Mutating a minibinder against a cytochrome c domain-containing protein

The target was a cytochrome c domain-containing protein from unclassified Chloroflexota, possibly one domain of it: MVDPRVLMAEAQALGLFQPHGAFEVHCSHCHARLDSRGDCGTCGLIGRPASELERRAQTDPEGTSKLLRAAIEKRKNFKPVGSRGEKSPER

The starting binder had 90 residues: SDEEMIDFFLNYLEGLSDRELVREVRKMRRDESEARRRYIRRLRRIIRSPRSSRRMKRAARLVLRFIQEDVGSSAREIRRRLREIRRAMQ

Predicted starting complex, target first:
Amino acid sequence: MVDPRVLMAEAQALGLFQPHGAFEVHCSHCHARLDSRGDCGTCGLIGRPASELERRAQTDPEGTSKLLRAAIEKRKNFKPVGSRGEKSPER
Amino acid sequence: SDEEMIDFFLNYLEGLSDRELVREVRKMRRDESEARRRYIRRLRRIIRSPRSSRRMKRAARLVLRFIQEDVGSSAREIRRRLREIRRAMQ
């Protein structure tokens, strides 16, 4: 199990913690609908404060690590549609 | 759905620490965003629609009061109001 604190630092470095508030139900980055927990399944944005995940890690460190790894992977794999400045022969 | 919208509101606030909750409610009072206006319009739609259940209308009225009224400055009082909304959802 990767230490959740290491994953928290990486998530913070990637800018994943974007608390959306109680009124907004769409991702501020990609506009996809947020899930019931406030997370974006498309680009990995986490709509809850980092302190909330820190508290959760104390009672469920493996679940928190799994959530953070998934969010980090989604963020790293997210590609904006319509990028014109780059061509990839593999797609 | 209307039920998911109110559940989202409650889940977000219920997950905060006491300090975070008080701060968030204070910010909510100052909020002039389109998101807040759209949320209020949806609540009013629930209250006035003949298709909404009595349960959903009551929950929507409680959320609307929460947003528009001074709910106090203590986390205990704020959480009491959140529990009231959650009970109405049941």

The site consisted mostly of target loops: Pro19 to Val25, Arg33 to Gly38, Gly47 and Pro49, with helical Ser51, Glu52 and Arg55 alongside. At the start, the binder's first helix lay across these loops, several binder side chains surrounded target Phe23, and binder Glu20 and Arg38 formed salt bridges with target Arg55 and Glu24, respectively.

All structures and effects here came from comparing computed predictions, not from measurements. Each step mutated the best design so far, which I call the incumbent.

1. Glutamate in place of Tyr12, aspartate in place of Ser17 and lysine in place of Arg36 put predicted binding far below the incumbent's. Binder Tyr12 had covered target His20, Gly21 and Ala22 and hydrogen-bonded to the Gly21 backbone, while Ser17 grazed target Arg55 and Arg36 lay against target Phe23. The variant could not be placed reliably. Losing the aromatic ring was a plausible cause, but was not tested alone.

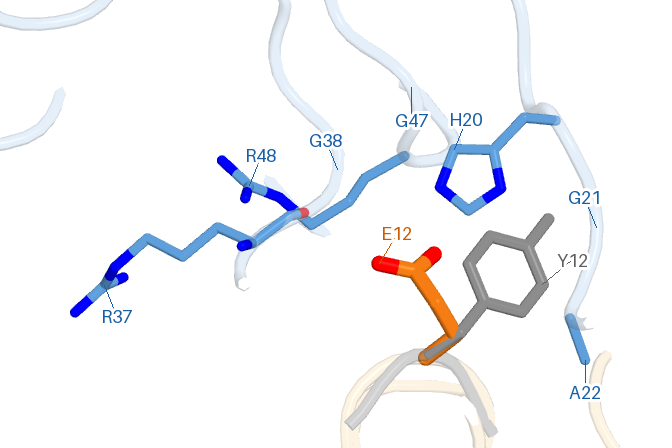
Glutamate in place of Tyr12, overlaid on the earlier pose near target His20, Gly21 and Ala22, with the old side chain gray, the new one orange and target residues blue. Here and below, any dashes link polar atoms that lie close in one sampled model; the discussion ignores those that don't recur across predictions.

2. Tyrosine in place of Phe8, alanine in place of Gly15 and arginine in place of Ala35 together decreased predicted affinity. Binder Phe8 had nestled among target His20, Val25, Leu34, Ser36 and Gly38, the Gly15 backbone had hydrogen-bonded to target Arg55, and Ala35 had brushed target Phe23 and Glu24. All three mutations added bulk, so crowding was possible, though no dependable pose emerged to show it.

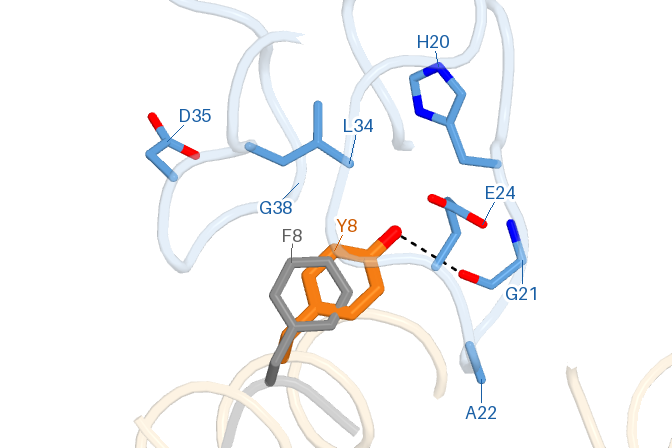
Tyrosine in place of Phe8, near target His20, Leu34 and Gly38.

3. Arginine in place of Ser17 gave a loss in computed affinity. This binder loop residue had only skimmed target Arg55. The two arginines may have repelled each other, but the new arrangement was uncertain.

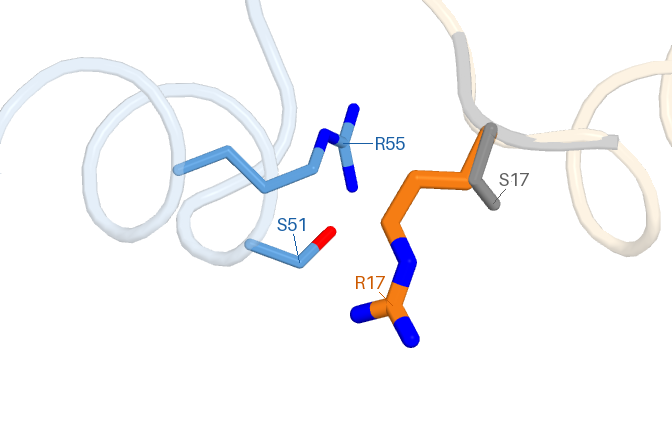
Arginine in place of Ser17, overlaid on the earlier pose near target Ser51 and Arg55.

4. Proline in place of Arg54 was predicted to be about equivalent to the incumbent and was not kept. Neither residue, in the binder's fourth helix, made a lasting contact with the target.

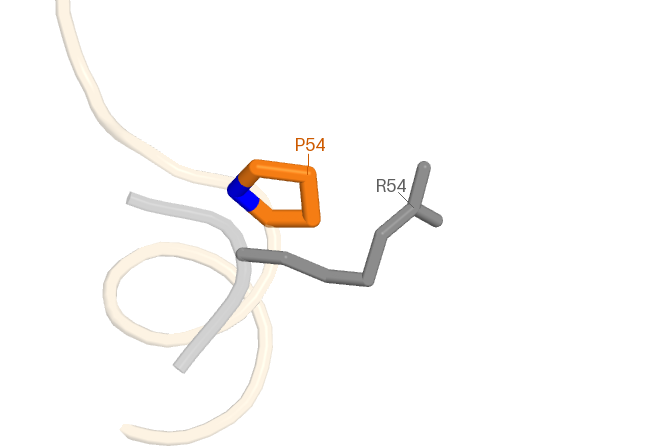
Proline in place of Arg54, with no target residue close enough to draw.

5. With arginine in place of the binder's Glu24, modelled binding ended up far weaker. This second-helix glutamate had only lightly touched target Gly21 and Ala22, and the variant had no trustworthy pose. Such slight contacts did not explain the cost of reversing the charge.

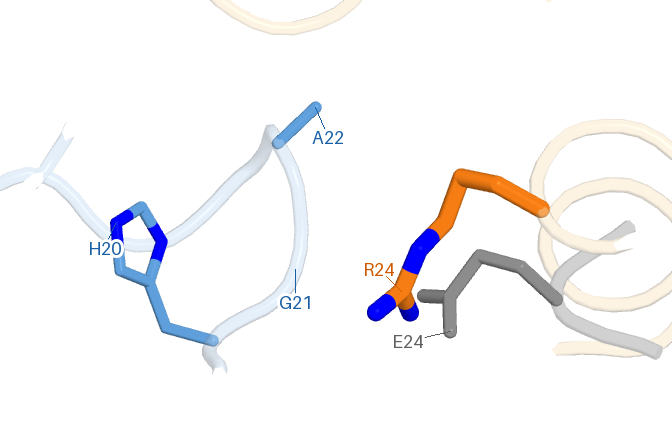
Arginine in place of binder Glu24, near target His20, Gly21 and Ala22.

6. The expected effect of methionine in place of Ile67 was weaker binding. The isoleucine had reached from the fourth helix to target Phe23. A branched, less flexible side chain may have supported that ring better, although the variant's placement was too doubtful to check.

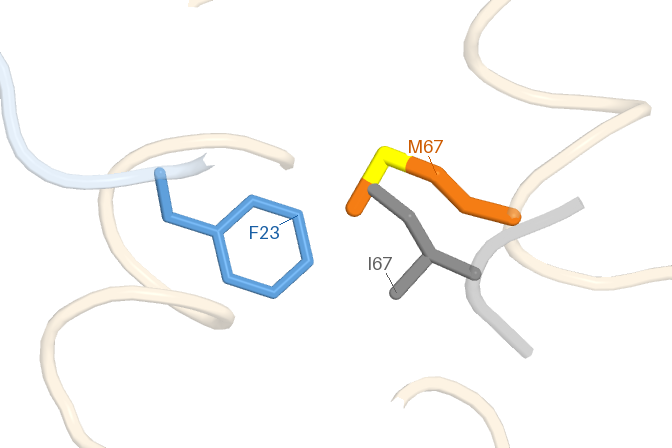
Methionine in place of Ile67, near target Phe23.

7. Glutamate in place of Gly15 placed the design below the incumbent in predicted binding. The glycine's backbone had bonded to target Arg55, and no reliable geometry emerged for its replacement. Added bulk, or an acid close to target Glu52, could have been responsible.

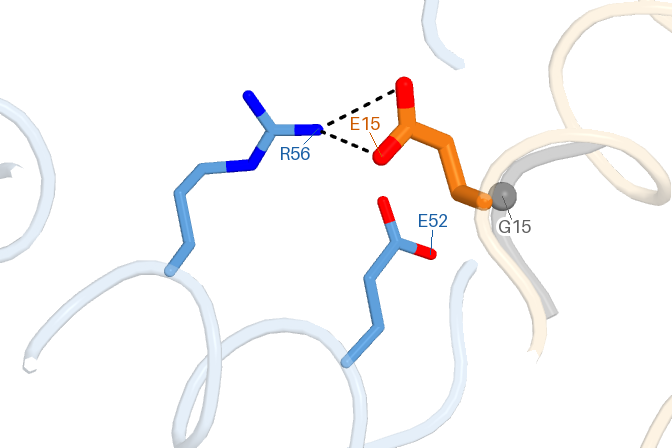
Glutamate in place of Gly15, near target Glu52 and Arg56.

8. Arginine in place of Phe8, serine in place of Gly15 and phenylalanine in place of Tyr39 left predicted affinity about unchanged, so the incumbent stayed. Binder Arg8 gave up target His20 and Val25, kept Leu34, Ser36 and Gly38, and hydrogen-bonded to the target Glu24 backbone. Binder Ser15 retained the bond to target Arg55 and touched target Glu52. Binder Phe39 still met target Phe23, now joined by binder Asp31. Gains and losses may have cancelled.

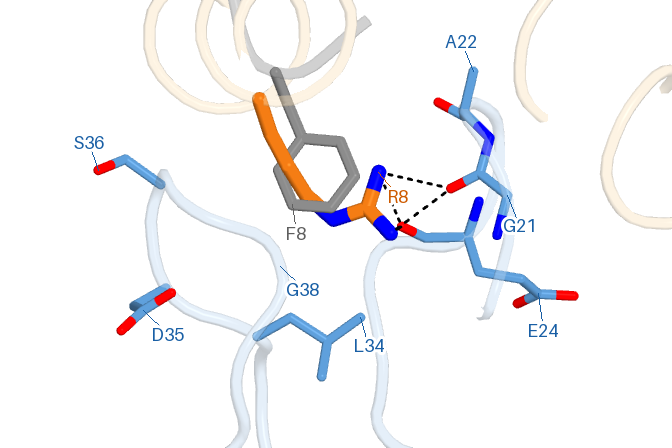
Arginine in place of Phe8, near target Glu24, Leu34, Ser36 and Gly38.

9. Phenylalanine in place of Tyr39, on its own, gave a gain in predicted affinity and was carried forward. Both rings rested against target Phe23 from the third helix, so the contact itself did not explain the gain. Perhaps this nonpolar spot suited a ring without a hydroxyl, which is costly to bury unpaired.

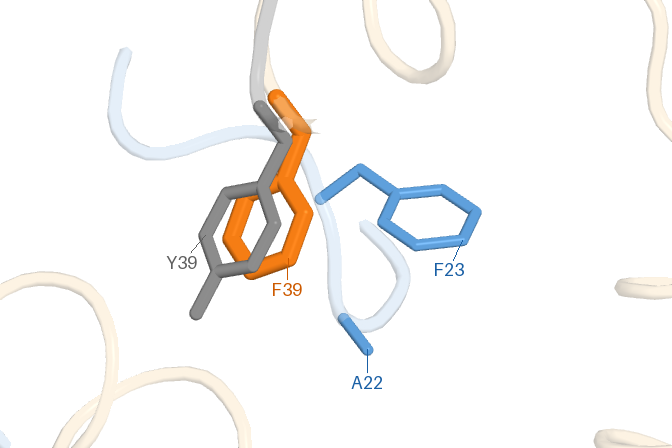
Phenylalanine in place of Tyr39, near target Ala22 and Phe23.

10. Alanine in place of Phe9 was computed to bind more strongly than the incumbent and was kept. This first-helix position still touched target Ala22, while binder Met28 gained contact with target Ala22 and binder Ala35 with target Phe23. Binder Tyr12 lost target Ala22, and a salt bridge the incumbent had made between binder Glu4 and target Arg33 disappeared. Removing the large ring may have let the target loop settle closer to the second and third helices.

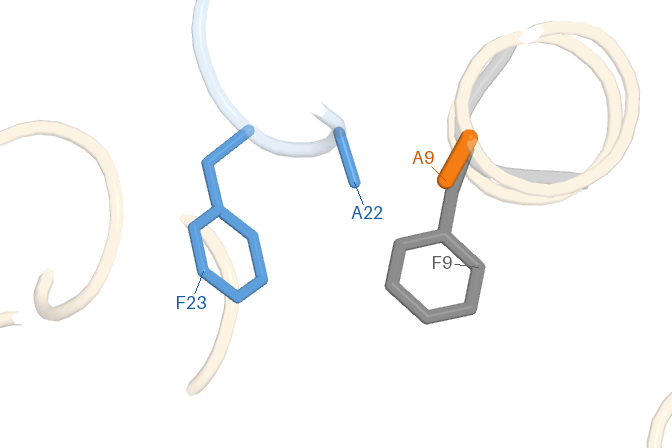
Alanine in place of Phe9, near target Ala22 and Phe23.

11. With glycine in place of Ala35, the design ended up a far weaker binder in the prediction. Packing against target Phe23 and Glu24 dwindled to a graze, and binder Met28 lost target Ala22. The methyl group probably filled useful space, and glycine may also have loosened the third helix.

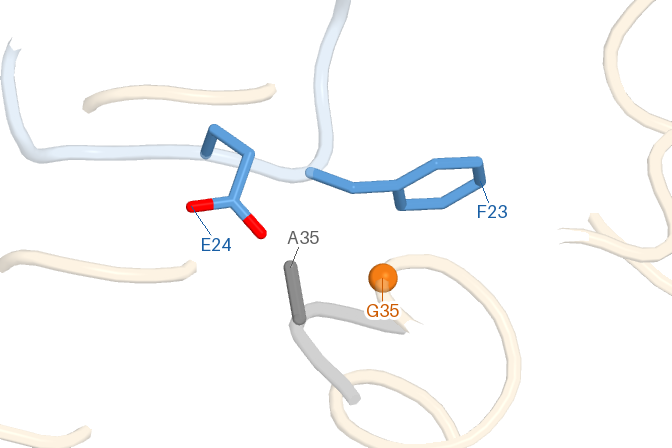
Glycine in place of Ala35, near target Phe23 and Glu24.

12. Valine in place of Ala59 was expected to make binding neither appreciably stronger nor weaker, and was dropped. This fourth-helix position had no consistent target contact before or after.

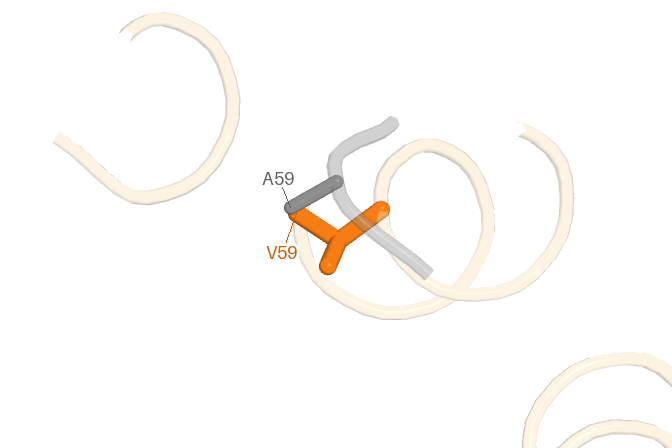
Valine in place of Ala59, with no target residue close enough to draw.

13. Arginine in place of Asp7, leucine in place of Phe8 and proline in place of Ala35 put predicted binding above the incumbent's, and all three were adopted. Position 7 made no steady contact either way. Binder Leu8 held target His20, Val25 and Leu34 but released Gly38, and binder Pro35 packed against target Glu24, no longer Phe23. Binder Asn11 regained its original hydrogen bond to the target Ser36 backbone. This step alone could not assign credit.

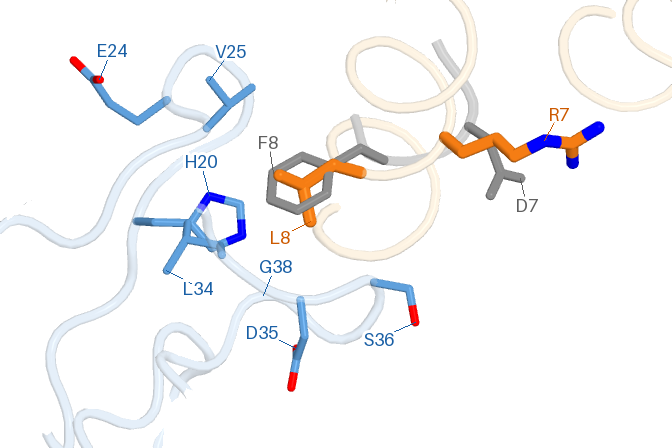
Leucine in place of Phe8 and arginine in place of Asp7, with target His20, Val25, Leu34 and Ser36.

14. Phenylalanine in place of Arg36 sharply decreased predicted affinity. The third-helix arginine had lain against target Phe23, and the variant found no convincing pose. Arginine can offer a ring both a flexible hydrocarbon stem and a positive charge, which a rigid phenylalanine may have been unable to replace.

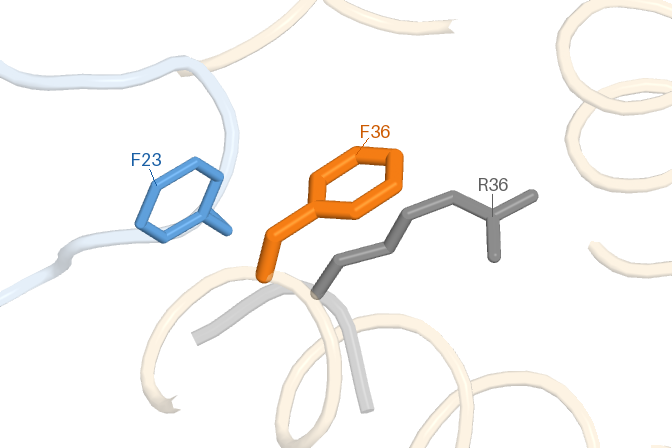
Phenylalanine in place of Arg36, near target Phe23.

15. Histidine in place of Gly15 brought a large loss in computed affinity. It kept the backbone bond to target Arg55 and added packing against target Arg48 and Glu52, so the contacts did not explain the loss. Together with the glutamate result, it suggested poor tolerance of large side chains here. Alanine and serine had been tried only alongside other mutations.

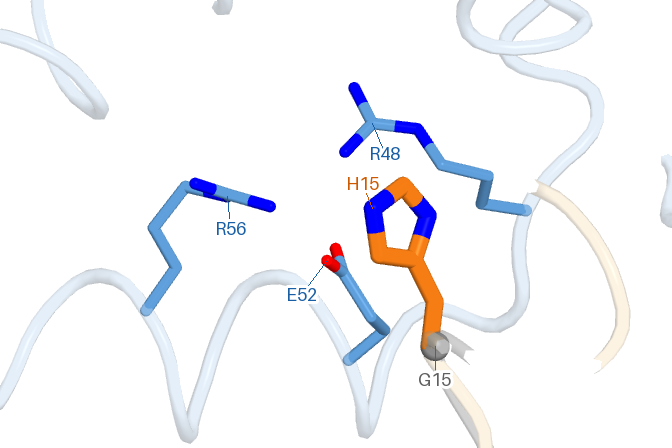
Histidine in place of Gly15, near target Arg48, Glu52 and Arg56.

16. Valine in place of Asn11 was modelled as weaker than the incumbent. The hydrogen bond to the target Ser36 backbone gave way to packing against target Arg37, and binder Leu8 lost target His20. Valine's side chain cannot hydrogen-bond, and its new contact apparently did not compensate.

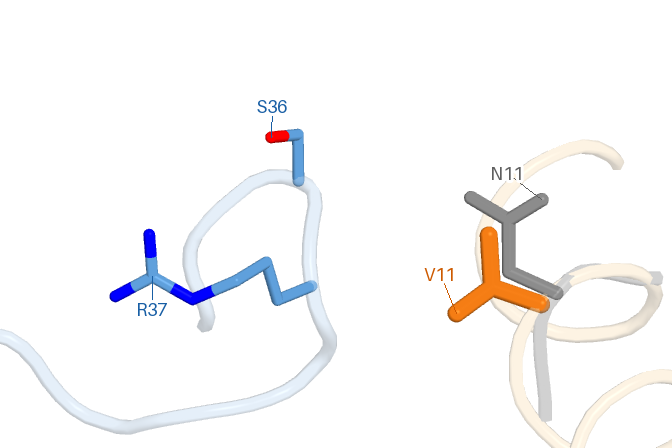
Valine in place of Asn11, near target Ser36 and Arg37.

17. With phenylalanine in place of Leu8, predicted binding ended up far weaker. The ring kept leucine's partners and added target Gly38, and binder Pro35 reached target Phe23. However, binder Asn11 lost its bond to target Ser36, and binder Tyr12 lost target Pro19. This reversal isolated leucine's value, at least with Arg7 and Pro35 present. The larger ring may have pushed its first-helix neighbours out of position.

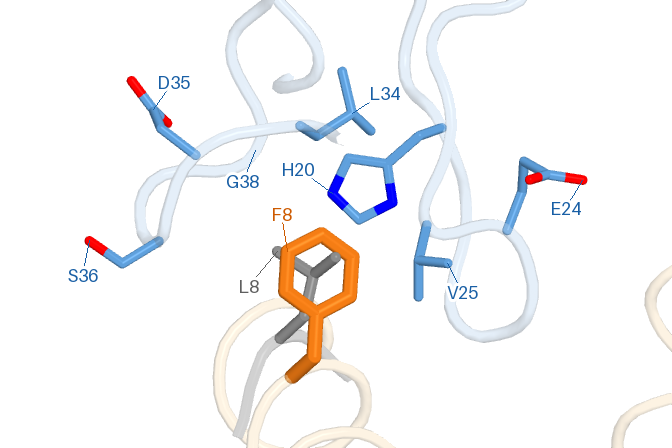
Phenylalanine in place of Leu8, near target His20, Val25, Leu34 and Gly38.

The best design came from step 13 and was predicted to bind far better than the start. It carried Arg7, Leu8, Ala9, Pro35 and Phe39: SDEEMIRLALNYLEGLSDRELVREVRKMRRDESEPRRRFIRRLRRIIRSPRSSRRMKRAARLVLRFIQEDVGSSAREIRRRLREIRRAMQ

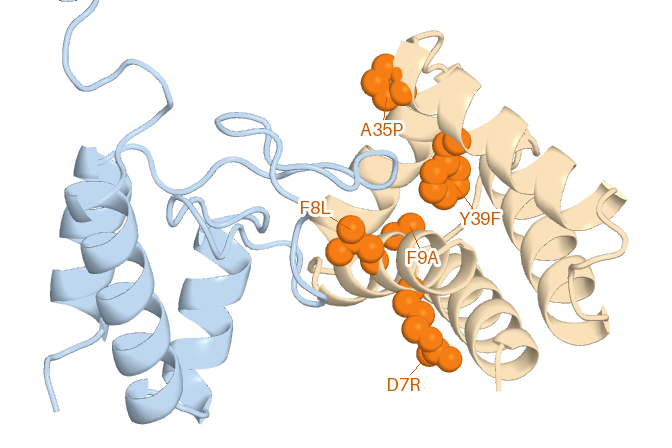
The final complex, with the target pale blue, the binder pale orange and side chains that differ from the start as orange spheres.

Overall, the predictions favored enclosing target Phe23 with binder Met28, Asp31, Arg36, Phe39 and Ile67. They preferred a ring without a hydroxyl at 39, arginine over phenylalanine at 36, and isoleucine over methionine at 67. Along the first helix, they favored a medium aliphatic residue at 8, a small one at 9, a hydrogen-bonding one at 11 and glycine at 15. Binder Tyr12 on the target loop and the salt bridges from binder Glu20 and Arg38 remained in the final interface, though none was tested alone. The predictions disfavored bulk at binder position 15, glycine at 35, and arginine at 17 or 24.